Scientist: The target is a MarR family DNA-binding transcriptional regulator from Propionispira: MIIIKPIGFIIKLINDSIVAQVNLFLKPYEVTLRQLRILGYLHDNKDKLVTQKELEEELQVSHPTVVGILKRLEKKGLIQTFLNPNKKTMKIVTLIEYEAELFKNINQEKEKFENKLLTGFTDDEKAQLEEFLIRLHRNVNS

The starting nanobody is: DVQLQESGGGLVQAGGSLRLSCAASGSIDSLNIMGWWRQAPGKEREFVARINRSGSTGLADSVKGRFTISIDSAENTLALQMNRLKPEDTAVYYCFAVRGDDYWGQGTQVTVSS

Computed backbone of the complex, before any changes:
Amino acid sequence: MIIIKPIGFIIKLINDSIVAQVNLFLKPYEVTLRQLRILGYLHDNKDKLVTQKELEEELQVSHPTVVGILKRLEKKGLIQTFLNPNKKTMKIVTLIEYEAELFKNINQEKEKFENKLLTGFTDDEKAQLEEFLIRLHRNVNS
Amino acid sequence: DVQLQESGGGLVQAGGSLRLSCAASGSIDSLNIMGWWRQAPGKEREFVARINRSGSTGLADSVKGRFTISIDSAENTLALQMNRLKPEDTAVYYCFAVRGDDYWGQGTQVTVSS
Repeated sequence: MIIIKPIGFIIKLINDSIVAQVNLFLKPYEVTLRQLRILGYLHDNKDKLVTQKELEEELQVSHPTVVGILKRLEKKGLIQTFLNPNKKTMKIVTLIEYEAELFKNINQEKEKFENKLLTGFTDDEKAQLEEFLIRLHRNVNS
Repeated sequence: DVQLQESGGGLVQAGGSLRLSCAASGSIDSLNIMGWWRQAPGKEREFVARINRSGSTGLADSVKGRFTISIDSAENTLALQMNRLKPEDTAVYYCFAVRGDDYWGQGTQVTVSS
């Protein structure tokens, strides 16, 4: 007999497993998951100016939380902030140091995990799953 | 305190090339971020290119494929190689650097005639 659990609880179980695997992977790099999300975004957007406000909006993280993360990343020497010369109330955030092996390993781990997560799904099922998950995300934030 | 001095600006015909240089007071390897911005008449300053300590570069979409940014540690200079120049590249080009505070050069004029 299969025990059916509420969808929200299944999502929690999946997220707990993802967080646990990410924490184990990050342990030798001494970076938190939140720090990694910001570093990864900066790495993926190196060809444009990334603002602090953009990080708040794209990562759906509050202003005080982003300020705290950026201070810690700056103290570690991983990022540098500077003011937009056209609008000096706007902070621009950029990578100082680039651990090529870290980002290579992160990209490999992301791909490996995505493939594992979607094992046995057809392309149509993957597209449908993505649509449903986006809708759930919208519902919980409305 | 960091002082930046641009050179290499001038007048060039469309399709031509120029190489801008920026000399820094003190070791260029001590700067966290270096790069170039530009300002055309009547417009705001526009990001052109940047390079960080690891040599990772970023270039604005308007110049990608035509401009190259590099650091020459032996000469202690930042360079911007500008190829296939267009009239819309006409601007004052500013060297900038960041090490806690940001630092700017005085600018060098680049004029591209048709």

Colleague: All structures and binding effects here are predictions from modelled interfaces, not measurements.

Scientist: Numbering sequentially along each chain, the first step makes I33V in the binder's CDR1 and G58L in CDR2. I33 rests against target Q80 and T94, while G58 only grazes target K46 and D47. What happens?

Colleague: The pair is predicted to improve binding, and this becomes the parent sequence. L58 lies against the target loop at D47, K48 and L49, while V33 keeps only Q80. Binder D102 gains contact with target F82 and a hydrogen bond to the L83 backbone, although binder R50 and N52 lose bonds to the target backbone. Leucine probably fills space that glycine leaves empty, but neither change is isolated.

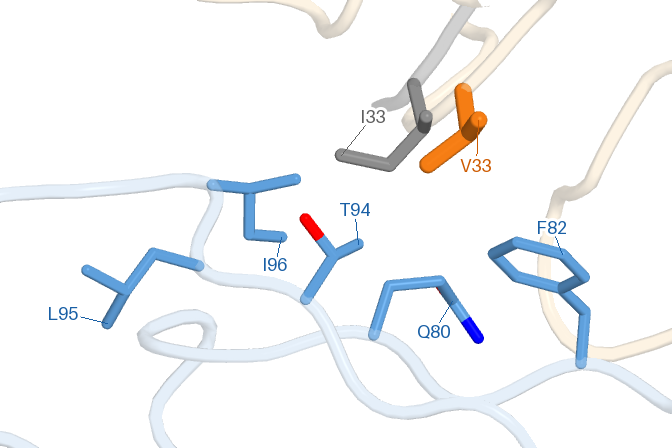
I33V near target Q80, F82 and T94, with the old side chain gray, the new one orange and target residues blue. In every panel, a dashed line is a polar contact in that particular model; the description keeps to bonds found in a majority of the models.

Scientist: What about L58G with D102G in CDR3? L58 covers target D47 to L49, and D102 meets target F82 and L83.

Colleague: That variant is predicted to bind far worse. It has no reliable modelled arrangement on the target. Removing both side chains may weaken two separate patches and loosen the binder's loops, though their shares of the loss are unknown.

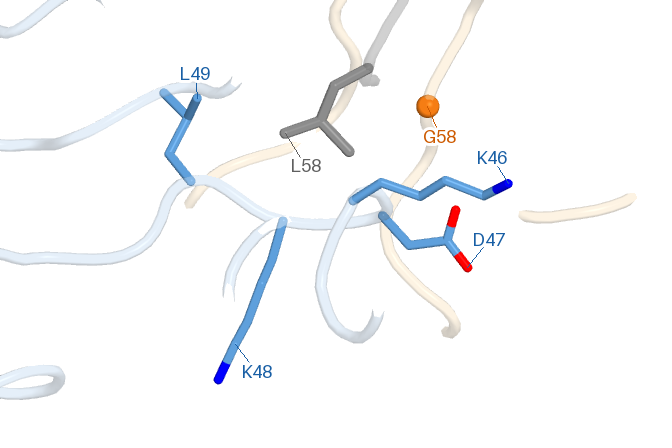
L58G beside target K46, D47, K48 and L49.

Scientist: Binder V33 touches target Q80. How does V33T fare?

Colleague: It is predicted to be tolerated, with binding about the same, so the parent sequence keeps valine. T33 just brushes target Q80, F82, T94 and I96. Binder N52 gains a hydrogen bond to T94, while binder N32 loses contact with I96. Threonine has nearly valine's shape, which may matter more here than its added polarity.

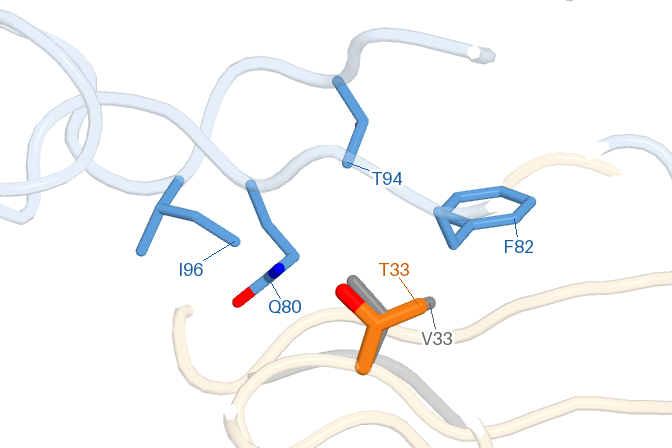
V33T among target Q80, F82, T94 and I96.

Scientist: And V33H, putting histidine at that same contact with target Q80?

Colleague: Histidine is predicted to impair binding severely. The binder cannot be placed with confidence, so there are no new contacts to interpret. The ring may be too bulky for a space that accepts valine or threonine.

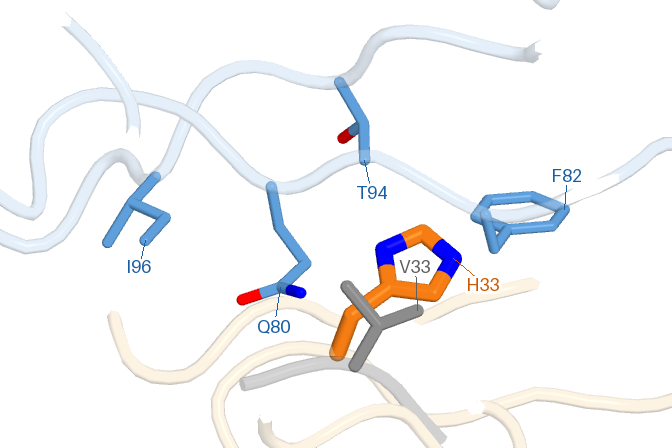
V33H with target Q80, F82, T94 and I96.

Scientist: In CDR3, binder V98 sits against target Q80 and F82. What does V98N do?

Colleague: It is predicted to bind worse. N98 retains both contacts and adds hydrogen bonds to target Q80 and the T81 backbone, so the contacts alone don't explain the loss. Perhaps stripping water from an amide beside the aromatic F82 costs more than those bonds repay.

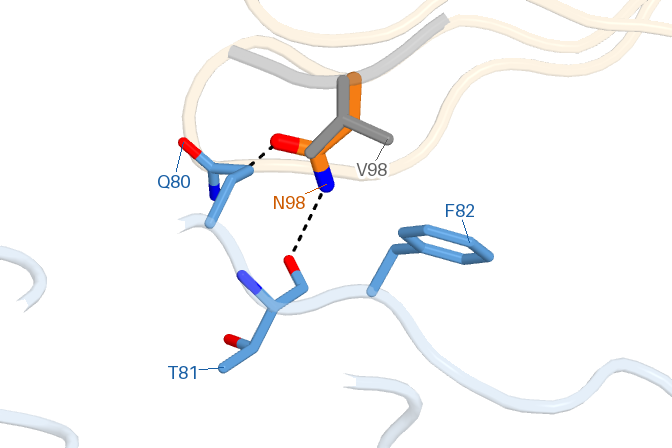
V98N next to target Q80, T81 and F82.

Scientist: Suppose L31F is combined with L58G. Binder L31, in CDR1, has no consistent target contact, whereas L58 lies along target D47 to L49.

Colleague: Together they are predicted to be very damaging. F31 still finds no steady partner, and G58 only skims target K46 and D47, though binder R50 regains a hydrogen bond to the K46 backbone. Losing the leucine's packing is the likelier cause, but an effect of F31 on CDR1 cannot be excluded.

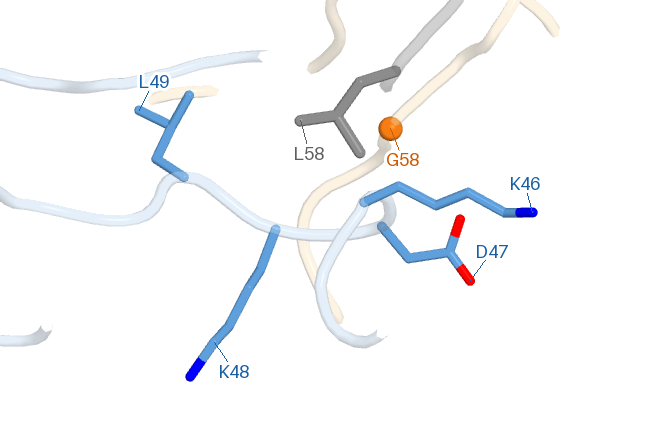
L58G facing target residues K46 to L49.

Scientist: What if the binder's valine beside target Q80 becomes phenylalanine, V33F?

Colleague: Much worse binding is predicted, and no dependable complex emerges. Both a polar ring and a nonpolar ring fare badly here, which suggests that the obstacle is size or shape.

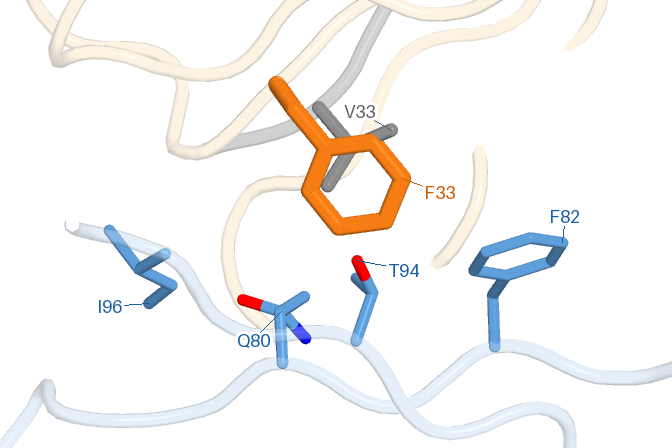
V33F near target Q80, F82, T94 and I96.

Scientist: L58I swaps in an isomer where the binder's leucine meets target D47, K48 and L49. Does that matter?

Colleague: It is predicted to impair binding, so leucine stays. I58 touches target K46, D47 and K48 but misses L49, while binder R53 picks up target I96. Isoleucine branches closer to the backbone, and that shape may keep it from the hydrophobic L49 side chain.

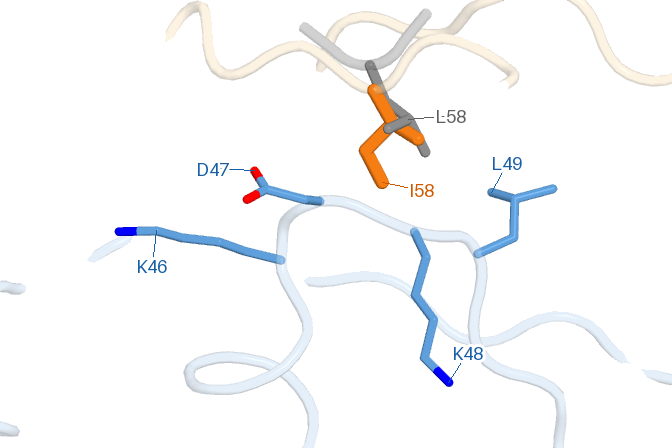
L58I alongside target K46, D47, K48 and L49.

Scientist: In the parent sequence, S54 of CDR2 makes only glancing contact with target I96. What comes of S54N?

Colleague: This change is predicted to be advantageous, and it joins V33 and L58 in the parent sequence. N54 hydrogen-bonds to the target L95 backbone, rests against I96 and forms a main-chain hydrogen bond with it. Binder V33 also reaches target F82, and binder N52 bonds to target T94. The longer amide side chain seems to reach backbone that serine cannot, settling CDR2 against the end of the target strand.

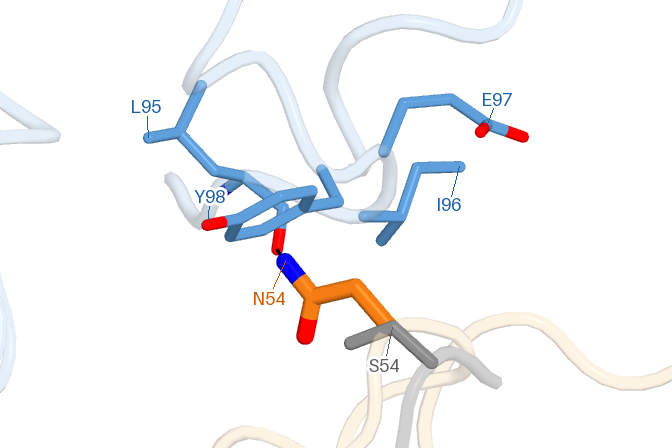
S54N beside target L95, I96, E97 and Y98.

Scientist: Now take R53L with N54F. Binder R53 forms a salt bridge with target E97, and N54 has those bonds to target L95 and I96.

Colleague: The pair is predicted to bind far worse than the parent sequence, and its placement on the target is uncertain. Leucine cannot form a salt bridge, and phenylalanine lacks the amide, so this stretch probably needs polar partners. Either change, or both, could be responsible.

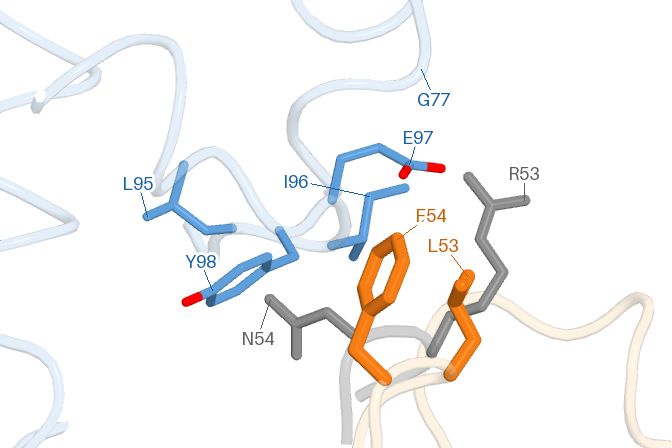
R53L and N54F laid onto the earlier design's pose, near target L95, I96, E97 and Y98.

Scientist: Binder D29, in CDR1, makes no lasting contact with the target. What about D29S?

Colleague: Predicted binding is essentially unchanged, and the change is not carried forward. S29 has no regular partner either, and the only contact gained is between binder N52 and target I96. The charge probably lies too far from the interface to count.

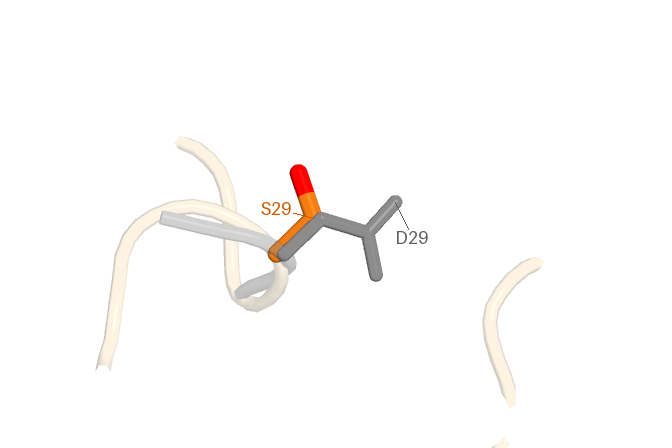
D29S, with no target residue close enough to be drawn.

Scientist: The next step makes V98L and R99P in CDR3. V98 contacts target Q80 and F82, and R99 scarcely reaches Q80.

Colleague: These are predicted to impair binding greatly. L98 keeps both partners and P99 settles against Q80, but binder N32 loses its packing with Q80, binder V33 leaves F82, and binder N52 loses its bond to target T94. New contacts from binder W37 and N54 do not compensate. A larger side chain or proline's rigid backbone may disturb the neighboring loops, but this step cannot separate the two.

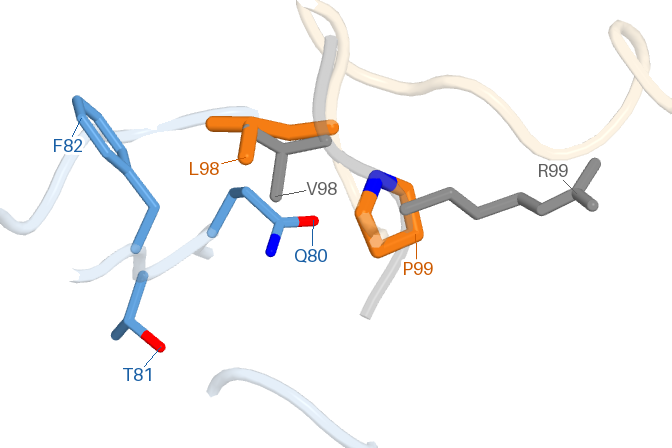
V98L and R99P by target Q80, T81 and F82.

Scientist: Binder N32, in CDR1, hydrogen-bonds to target Q80 and lies against both Q80 and I96. How does N32D compare?

Colleague: It is predicted to be damaging. D32 still touches Q80 but loses the hydrogen bond and the I96 contact. The salt bridge from binder R53 to target E97 also goes, and the hydrogen bonds of CDR2 rearrange. Aspartate is similar in size, so its charge or its lack of an amide donor is the likely problem.

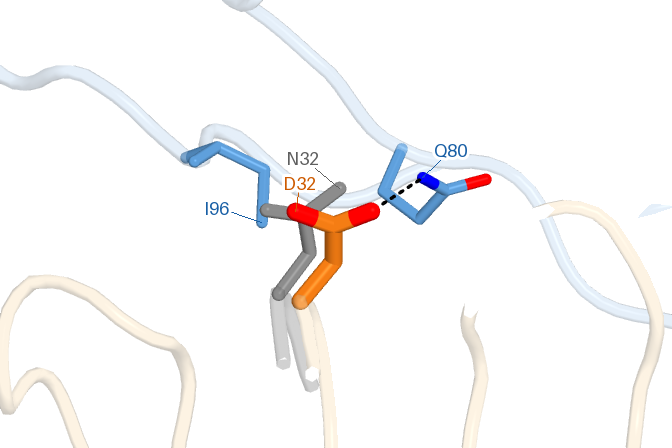
N32D with target Q80 and I96.

Scientist: And L58R, where the binder's leucine spans target D47, K48 and L49?

Colleague: Arginine is predicted to bind much worse. R58 touches D47 and K48, but gains no salt bridge and loses L49. Binder N54 loses its main-chain bond with target I96, although binder R50 and N52 gain contacts. Glycine, isoleucine and arginine all miss L49, which suggests that this contact matters. The target's nearby lysines may also repel a positive charge.

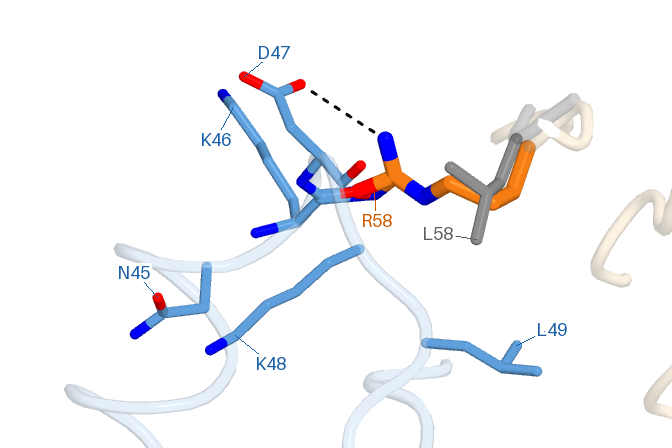
L58R beside target residues N45 to L49.

Scientist: N54Q lengthens the binder residue that bonds to the backbone of target L95 and I96. What follows?

Colleague: The change is predicted to impair binding. Q54 lies against target I96 and E97 without those hydrogen bonds. Binder V33 also parts from target F82, and binder N52 loses its bond to target T94. With serine apparently too short and glutamine too long, asparagine seems to have the reach that suits this backbone.

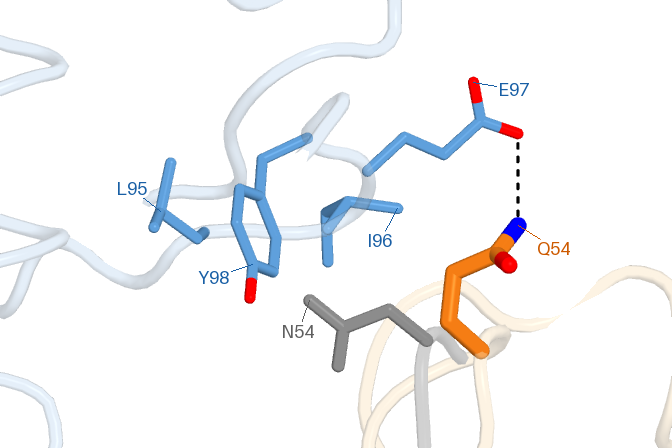
N54Q near target L95, I96, E97 and Y98.

Scientist: What about N54S together with V98L? Binder N54 engages target L95 and I96, and V98 meets target Q80 and F82.

Colleague: That combination is predicted to be highly damaging. S54 touches target Y98 and makes none of the backbone bonds. L98 keeps its partners, but binder N32 and V33 lose packing against Q80, and V33 against F82, despite gains at binder W37 and N52. Serine undoes an earlier gain, and leucine may add to the cost, since both variants containing L98 loosen CDR1's contacts.

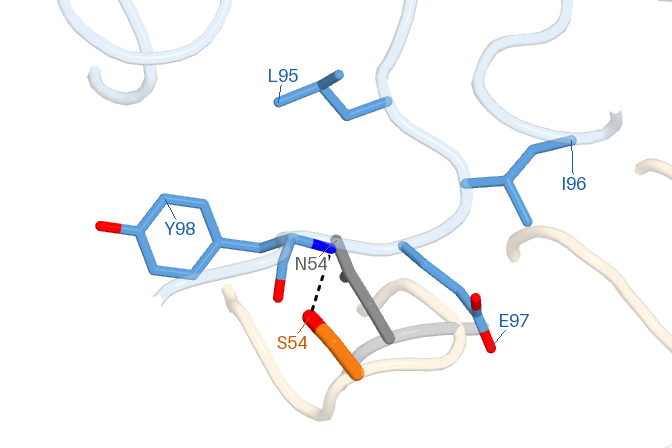
N54S alongside target L95, I96, E97 and Y98.

Scientist: Binder N52, in CDR2, hydrogen-bonds to target T94 and the L95 backbone. How does N52Y do?

Colleague: It is predicted to bind far worse, with no trustworthy placement on the target. Tyrosine's large ring probably cannot fit where the compact amide makes its bonds.

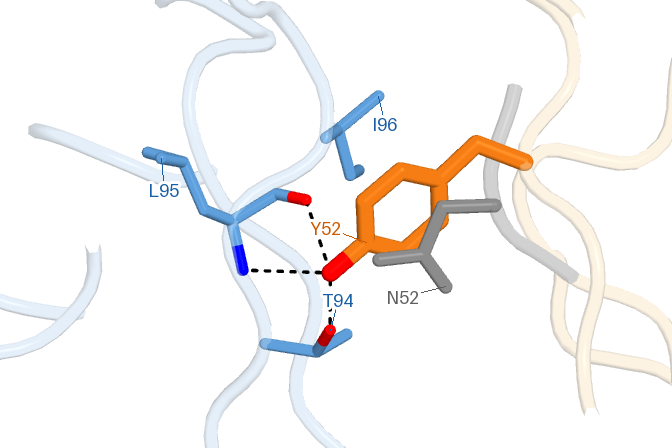
N52Y next to target T94, L95 and I96.

Scientist: Which design is best overall?

Colleague: The one carrying I33V, S54N and G58L. It is predicted to bind far better than the starting nanobody, with moderate confidence in its modelled interface. Its sequence is: DVQLQESGGGLVQAGGSLRLSCAASGSIDSLNVMGWWRQAPGKEREFVARINRNGSTLLADSVKGRFTISIDSAENTLALQMNRLKPEDTAVYYCFAVRGDDYWGQGTQVTVSS

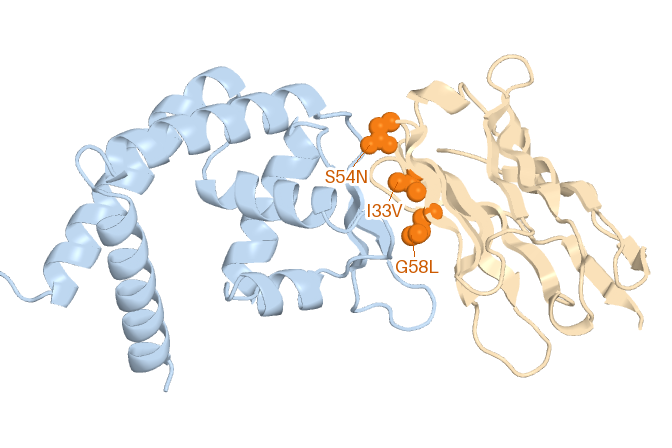
The whole final complex, with the target pale blue, the binder pale orange and the side chains changed by I33V, S54N and G58L as orange spheres.

Scientist: So what does this target want from a binder?

Colleague: The predictions favor closely fitted side chains at three patches. At the target's D47 to L49 loop, they favor leucine at binder position 58, the only residue tried there that reaches L49. Along target T94 to E97, they favor a polar CDR2, with N52 and N54 supplying hydrogen bonds, largely to backbone, and R53 pairing with E97. Around target Q80 and F82, they favor the neutral amide of binder N32, a small branched residue such as valine or threonine at 33, and valine at 98.

Binder F96 and D102 also meet target F82, while framework residues W37, E44, R45, F47 and W104 add contacts around target L49, P85 and N86, though none of these is tested alone.

The predictions argue against rings at binder positions 33 and 52, a negative charge at 32, arginine at 58, and a longer or shorter side chain at 54. Nor do they reward hydrogen bonds for their own sake, as asparagine at 98 adds them and is still predicted to bind worse.